The target was a bacterial leucine-rich repeat surface protein of the BspA family, or possibly one domain of it. The site lay across its loops, where glycines and serines sat among aromatic and charged side chains.

Target sequence: MGGMFDGASAFNQDISNWNVSSVTDMGGMFYRASDFNQDISGWNVVNVTEMGSMFYRASSFNQDLSNWNVSSVSSCSDFSTYSGITNTPLPTFTNCSP

The starting binder was an antibody Fv: VH: QVQLQESGPGLVKPSETLSLTCTVSGFSGSFRYYHWVRQAPGKGLEWLGVISRYGDTEYNTPFTSRLTISVDTSKNQFSLKLSSVTAADTAVYYCARGTYETLDHWGQGTLVTVSS VL: EIVLTQSPDFQSVTPKEKVTITCRASQSIENFLHWYQQKPDQSPKLLIKHVSESMSGIPSRFSGSGSGTDFTLTINSLEAEDAATYYCQQVESTPFTFGQGTKLEIK

Predicted complex (target, then binder):
């Protein structure tokens, strides 16, 4: 799923019910997805290893992802840089610096 | 470690098409962008364009009619074709990988000379 | 097209001195500016992204500052290995143009 909605500035469909439990790569998934703000906090991301730039410039995105199990993530640079996340806690990354 | 290597003819005749391939090896994630940058001898860097893994391209304005960038993910390769070349297209051509906005891994560069 | 103008074009400097390179954009680019180092006969290397975020492995003597249209790269105690050409690049919008470069020589 890496880069799946990259540059999709009008995308804001409800994908909260997607089963992502087998996904390993979410790098850049919402890169520049400026309208996206669906509640994906319920996603099971336990197998994801790549989250670099996932919400970079996702300027409307403001959901609390702090309950995500990101223990397998080894790449997360710029995870939420310039996103709408301003006062909402990030996932607890232990193997990379967001 | 990600490594990039440019390949192709070092000499191209005027009015013909310059064609280069960049082979990418090492660690790979699915989210990646590929850039081409050139540098005329003794001059500065000139950004040519970018391509996504899905083939979406953006080109620097002067090159929109002459430049084609393509990607073959099955071979871990992306390529550049520049048509109707002149001596002004003589440069070192660099391929690079990164995000849409960053060029964090660069090839060694290959000199292409346009001469009769 | 966003034009980046660097100053100076060339500077000869003594080791241990502080070096300041400026980059001015023709319009606001917020924080979407990167700095590259190109040593002689080598490929460019990304030093600093988003004005002030140093890449992994970059010596602490390199720092960046600025916003909007005026940006600065600072080398706080020049080492001989820092002899190179330095480029700013704007990444606010395509085309992702580079500045003309600033060449630093040691002496």

Nothing was measured in the laboratory; all structures and outcomes here were computed. Binder residues carry H: for the heavy chain or L: for the light chain, and unprefixed residues belong to the target. Numbering is sequential along each chain rather than by an antibody scheme. Each candidate was made from, and compared with, the best design so far, called the template.

The first candidate changed H:Gly29 to Met in CDR-H1 and H:Glu101 to Tyr in CDR-H3. The glycine had no lasting contact, while the glutamate packed against and hydrogen-bonded to Tyr56 and formed a salt bridge with Arg57. In this variant, predicted binding was weaker than in the template. No reliable pose emerged, but tyrosine cannot supply the negative charge that suited Arg57, which may have contributed.

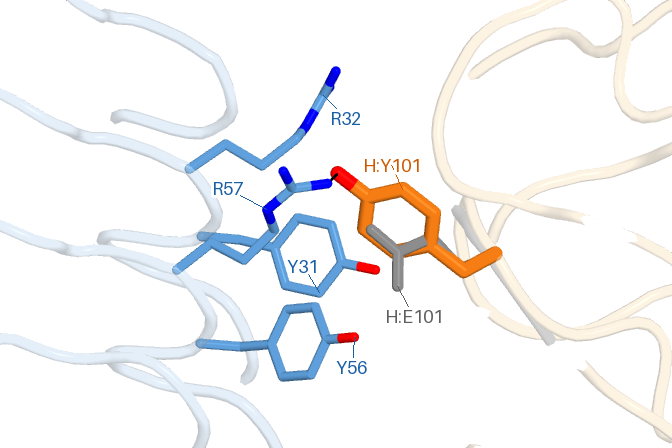
H:Glu101 to Tyr, with the old side chain gray, the new one orange, and target residues Tyr31, Arg32, Tyr56 and Arg57 blue. Dashes in these pictures mark polar contacts in a single prediction; some don't hold up in repeat predictions, and the text doesn't count them.

The next combined H:Ser30 to Thr, H:Phe31 to Leu, H:Tyr100 to Arg and L:Val91 to Gln. In CDR-H1, the serine hydrogen-bonded to Asp25 and the phenylalanine lay against Gly3, Asp6, Gly27, Gly28 and Tyr31. The CDR-H3 tyrosine rested on Tyr31 and Arg32, and the CDR-L3 valine grazed Arg57. When these replacements entered the template, modelled binding declined. The complex could not be placed with confidence. Losing a flat ring over the glycines and putting a positive charge near Arg32 were both plausible costs.

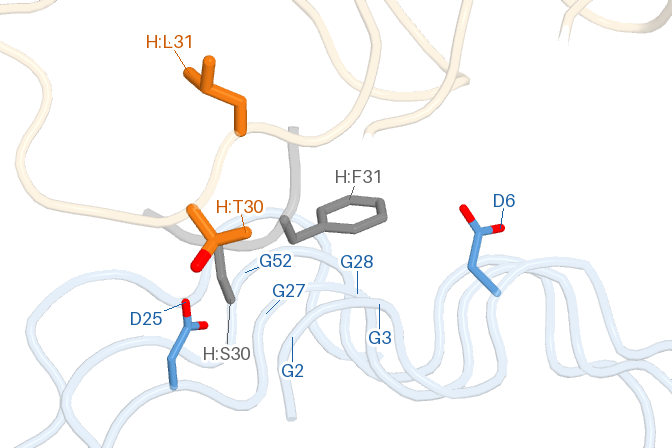
H:Phe31 to Leu and H:Ser30 to Thr, overlaid on the template's pose near Gly3, Asp6, Asp25, Gly27 and Gly28.

Another candidate paired H:Tyr33 to Asn in CDR-H1 with L:His50 to Phe in CDR-L2. The tyrosine hydrogen-bonded to Asp6; the histidine hydrogen-bonded to Tyr56 and packed against it and Tyr82. The variant was predicted to bind worse, so the starting design remained the template. Its pose was uncertain, though asparagine might have fallen short of Asp6, and a phenylalanine ring cannot reproduce histidine's hydrogen bond.

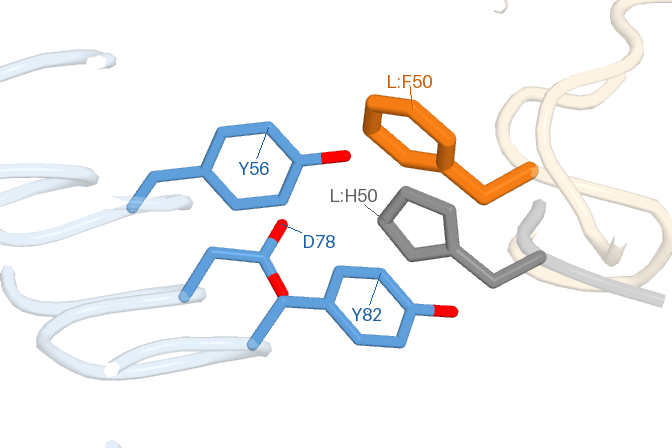
L:His50 to Phe beside Tyr56, Asp78 and Tyr82.

Next came H:Thr102 to Ile in CDR-H3 and L:Phe32 to Tyr in CDR-L1. The threonine had no regular partner, and the phenylalanine leaned on Arg57 and Tyr82. Judged against the template, the pair conferred improved predicted binding and was carried forward. L:Tyr32 preserved the packing and added a hydrogen bond to Arg57, H:Ile102 brushed Asp78, and L:Asn31 gained a backbone hydrogen bond to Tyr82. Adding polar contacts while keeping the ring probably helped, although neither replacement was tested alone.

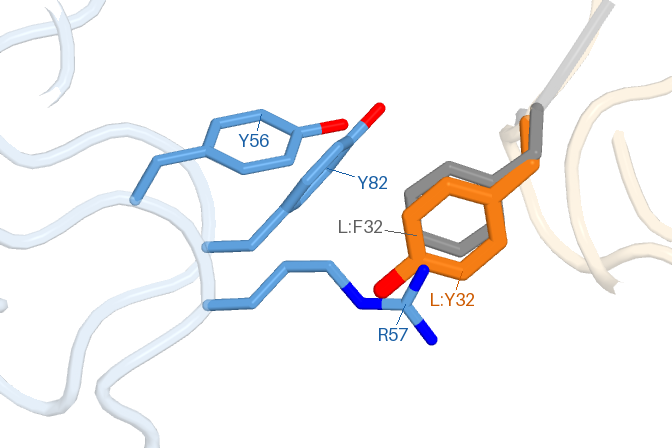
L:Phe32 to Tyr beside Tyr56, Arg57 and Tyr82.

The following candidate changed H:Phe31 to Asn, over the glycine-rich patch, and returned L:Tyr32 to Phe, beside Arg57 and Tyr82. Computed against the template, the outcome was strongly negative for binding. There was no trustworthy pose to inspect, but removing both the heavy-chain ring and the light-chain hydroxyl could have loosened separate parts of the interface.

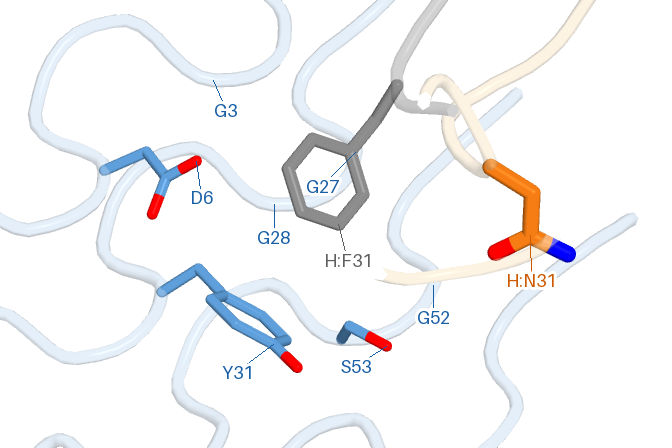
H:Phe31 to Asn, overlaid on the template's pose near Gly3, Asp6, Gly27, Gly28 and Tyr31.

Then came H:Ser30 to Ile, H:Tyr33 to Trp, H:Glu101 to Tyr and, in the framework, L:Lys49 to Glu. The old serine and tyrosine hydrogen-bonded to Asp25 and Asp6, respectively, while the glutamate and lysine formed salt bridges with Arg57 and Asp78. With these replacements, the binder was expected to grip the target far worse. Its placement was unresolved. Lost polar pairings were a likely cause, perhaps compounded by repulsion between L:Glu49 and Asp78.

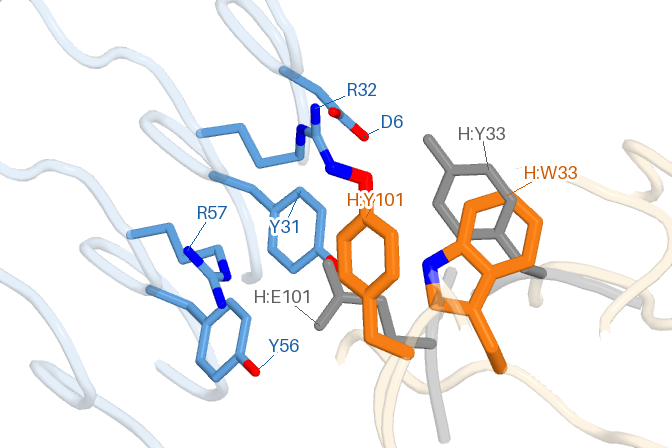
H:Glu101 to Tyr and H:Tyr33 to Trp, with Asp6, Tyr31, Arg32, Tyr56 and Arg57.

The next candidate carried H:Glu58 to Val in CDR-H2, H:Tyr100 to Pro, L:Val91 to Ile and L:Glu92 to Leu. H:Glu58 had no persistent contact, H:Tyr100 rested on Tyr31 and Arg32, and both CDR-L3 residues only skimmed Arg57. In this variant, predicted binding was stronger, and it became the template. The pose shifted: H:Val58 met Met4 and Phe5, H:Pro100 met Phe5 and Tyr31, and both new light-chain residues made backbone hydrogen bonds to Arg57. H:Glu101 added a hydrogen bond to Tyr31 and a salt bridge with Arg32, and H:Arg32 paired with Glu50. Meanwhile, H:Phe31 left Gly3 and Asp6, and H:Tyr33 lost its hydrogen bond to Asp6. Covering hydrophobic Met4 and Phe5, along with the new polar contacts, apparently outweighed those losses.

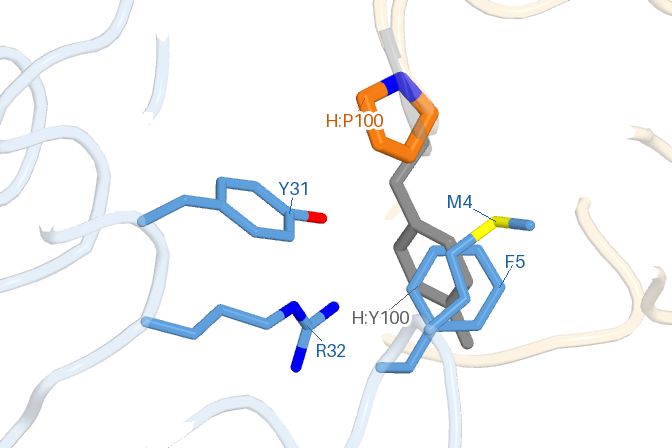
H:Tyr100 to Pro beside Met4, Phe5, Tyr31 and Arg32.

H:Ser30 to Lys was then paired with L:Tyr32 to Trp. The serine held Asp25 through backbone and side-chain hydrogen bonds, and the tyrosine lay against Arg57 and Tyr82. When both were introduced into the template, computed binding declined sharply. No dependable pose was found, but either larger side chain might have crowded a closely fitting spot.

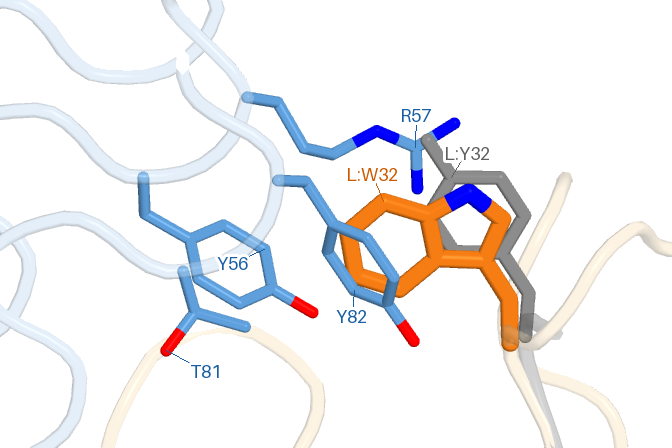
L:Tyr32 to Trp, overlaid on the template's pose near Tyr56, Arg57, Thr81 and Tyr82.

Another candidate changed H:Thr57 to Asn in CDR-H2 and returned H:Ile102 to Thr. The old residues made only glancing contact with Met4 and Asp78, respectively. This variant was predicted to bind worse and was set aside. H:Asn57 still grazed Met4, whereas H:Thr102 had no consistent partner. Such small contact changes did not readily explain the result.

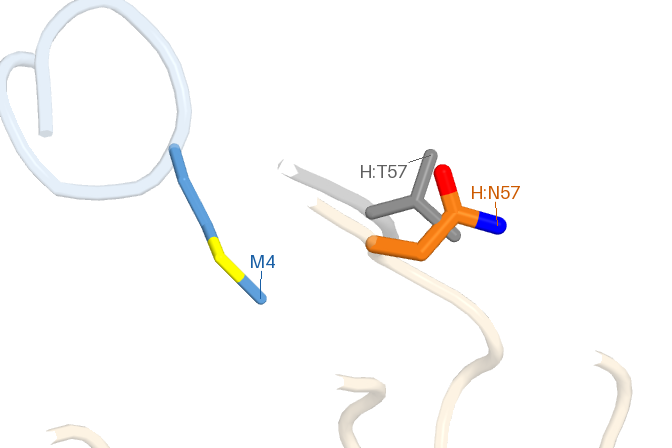
H:Thr57 to Asn beside Met4.

The next combined H:Arg32 to Thr in CDR-H1, L:Glu30 to Ser in CDR-L1 and L:Glu53 to Thr in CDR-L2. The arginine formed a salt bridge with Glu50, L:Glu30 had no stable contact, and L:Glu53 sat near the similarly charged Asp78. Judged against the template, these replacements conferred improved modelled binding, and all were kept. None of the new residues engaged the target steadily. Relief of repulsion near Asp78 may have more than paid for the lost salt bridge.

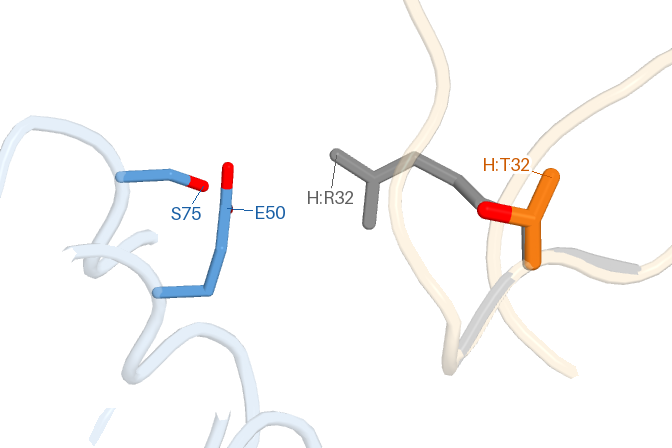
H:Arg32 to Thr beside Glu50 and Ser75.

H:Phe31 to Asn was then combined with L:Asn31 to Met in CDR-L1. The phenylalanine now covered Gly27, Gly28, Tyr31 and Ser53, and L:Asn31 made its backbone hydrogen bond to Tyr82. Against the template, the computed outcome was heavily negative for binding. H:Asn31 kept the glycines and hydrogen-bonded to Ser53 but lost Tyr31, while L:Met31 only packed against Tyr82. Among other rearrangements, H:Pro100 traded Phe5 for Tyr56 and L:His50 lost a hydrogen bond to Asp78. The new contacts seemed a poor substitute for aromatic packing and the lost bonds.

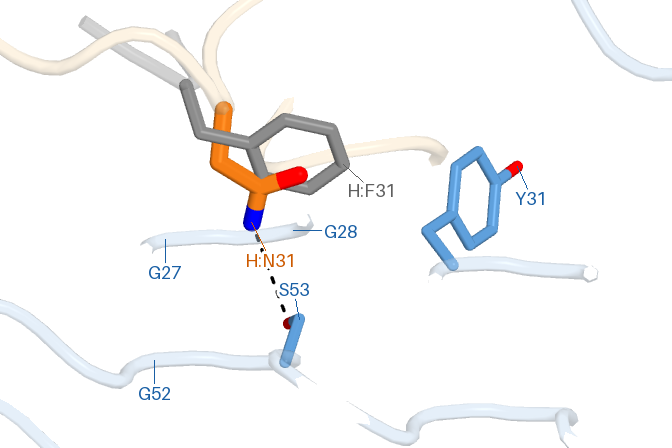
H:Phe31 to Asn beside Gly27, Gly28, Tyr31, Gly52 and Ser53.

The following candidate changed H:Tyr54 to Gly in CDR-H2 and L:Ser54 to Leu in CDR-L2, where neither old residue had sustained target contact. With these replacements, the binder was predicted to grip about the same, and the template was retained. The new residues also stayed clear, although L:His50 switched a hydrogen bond from Tyr82 to Tyr56. Both positions probably lay outside the working interface.

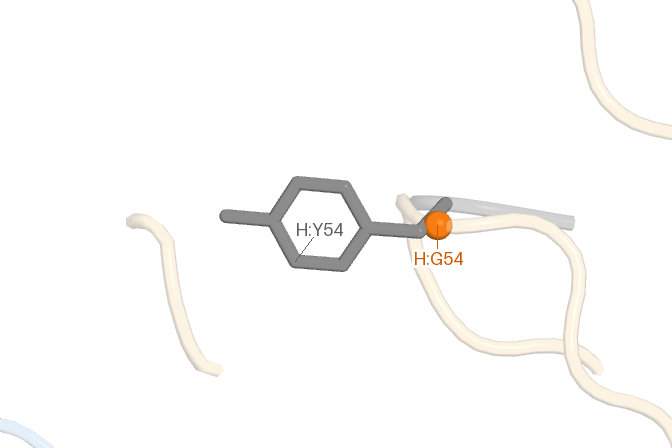
H:Tyr54 to Gly, with no target residue near enough to draw.

H:Phe31 to Asn appeared again, now with L:Asn31 to Ser. As before, the old residues engaged the patch around Tyr31 and, in the light chain, Tyr82. In this variant, predicted binding was far weaker than in the template. L:Ser31 kept the backbone hydrogen bond to Tyr82 and added another, but H:Asn31 touched only Gly27 and Gly28. Some heavy-chain contacts appeared elsewhere, while L:His50 lost its hydrogen bonds to Asp78 and Tyr82. A large decline with each different light-chain partner pointed to the missing phenylalanine, though that replacement was never isolated.

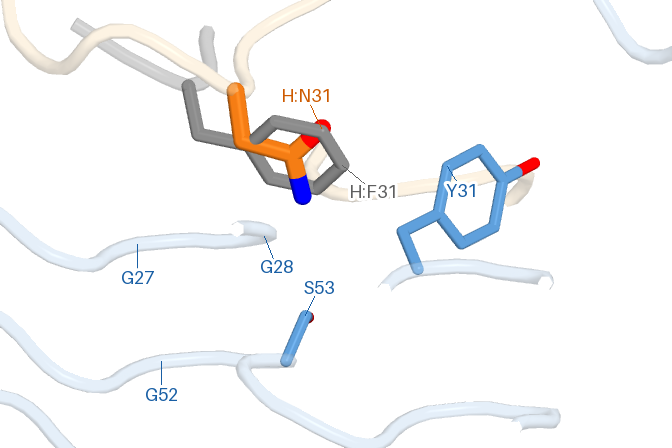
H:Phe31 to Asn with Gly27, Gly28, Tyr31, Gly52 and Ser53.

Next were H:Phe31 to Ser, H:Pro100 to Phe and L:Leu92 to Glu. The phenylalanine covered the glycine patch, the proline touched Phe5 and Tyr31, and the leucine made a backbone hydrogen bond to Arg57. When these entered the template, modelled binding fell steeply. The pose was unreliable. Serine probably left the patch uncovered, and a bulky ring may have fitted poorly where compact proline had sat.

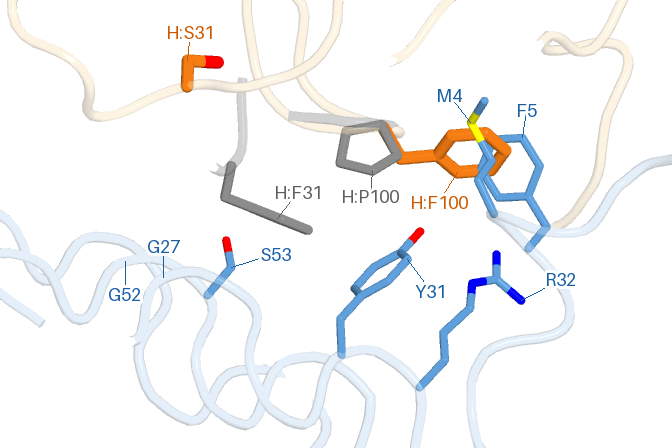
H:Phe31 to Ser and H:Pro100 to Phe, overlaid on the template's pose near Phe5, Gly27, Tyr31, Arg32 and Ser53.

A further candidate paired H:Ile102 to Val with L:Phe96 to Met in CDR-L3. The isoleucine brushed Asp78, and the phenylalanine lay against Phe5. The variant was predicted to bind better, and both replacements were kept. H:Val102 still brushed Asp78, while L:Met96 had no lasting contact. H:Tyr33 gained packing against Phe5, H:Val58 lost it, and H:Val50 left both Met4 and Phe5. This reshuffling offered no clear explanation for the gain.

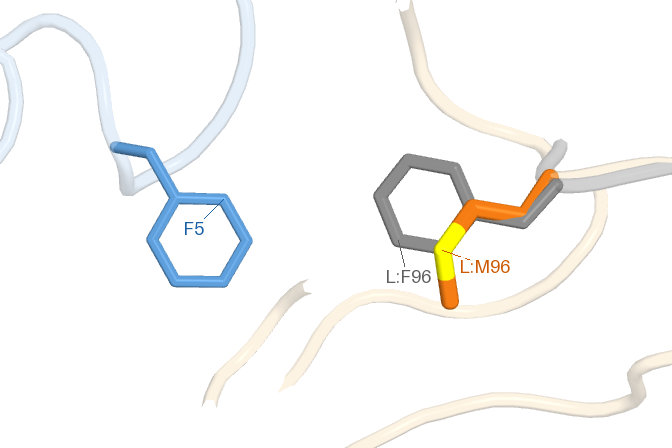
L:Phe96 to Met beside Phe5.

That candidate was the best overall, with a confidently modelled interface and far better predicted binding than the start.

Its sequence was: VH: QVQLQESGPGLVKPSETLSLTCTVSGFSGSFTYYHWVRQAPGKGLEWLGVISRYGDTVYNTPFTSRLTISVDTSKNQFSLKLSSVTAADTAVYYCARGTPEVLDHWGQGTLVTVSS VL: EIVLTQSPDFQSVTPKEKVTITCRASQSISNYLHWYQQKPDQSPKLLIKHVSTSMSGIPSRFSGSGSGTDFTLTINSLEAEDAATYYCQQILSTPMTFGQGTKLEIK

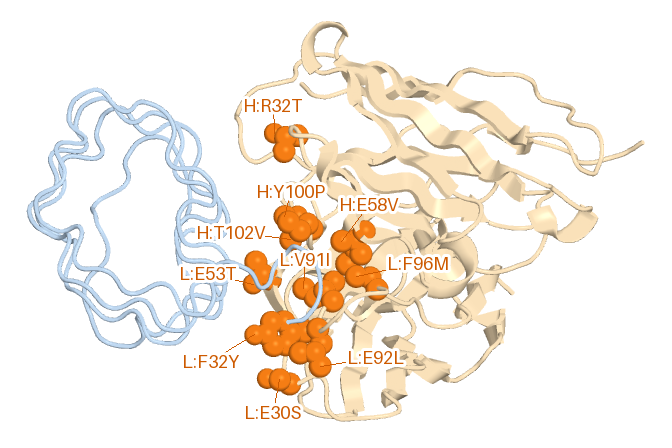
The whole final complex, with the target pale blue, the binder pale orange and side chains that differ from the start as orange spheres.

In the heavy chain, the predictions favored an aromatic ring, H:Phe31, over Gly27, Gly28, Tyr31 and Ser53, next to a small hydrogen-bonding residue, H:Ser30, for Asp25. They favored the negative charge of H:Glu101 between Arg32 and Arg57, where it also hydrogen-bonded to Tyr31 and Tyr56. Compact nonpolar H:Val58 and H:Pro100, joined by H:Tyr33 and H:Asp56, covered Met4 and Phe5.

In the light chain, they favored the ring of L:Tyr32 against Arg57 and Tyr82, a hydrogen-bonding ring at L:His50 for Asp78 and Tyr82, and positive L:Lys49 with neutral L:Thr53 near Asp78. L:Asn31, L:Ile91 and L:Leu92 contributed backbone hydrogen bonds, so their side-chain requirements were less clear.

Because replacements always came in groups, these preferences remained inferences. The predictions argued most consistently against giving up the ring at H:Phe31, and also against removing the charge at H:Glu101, enlarging H:Ser30 or L:Tyr32, and placing acidic side chains near Asp78.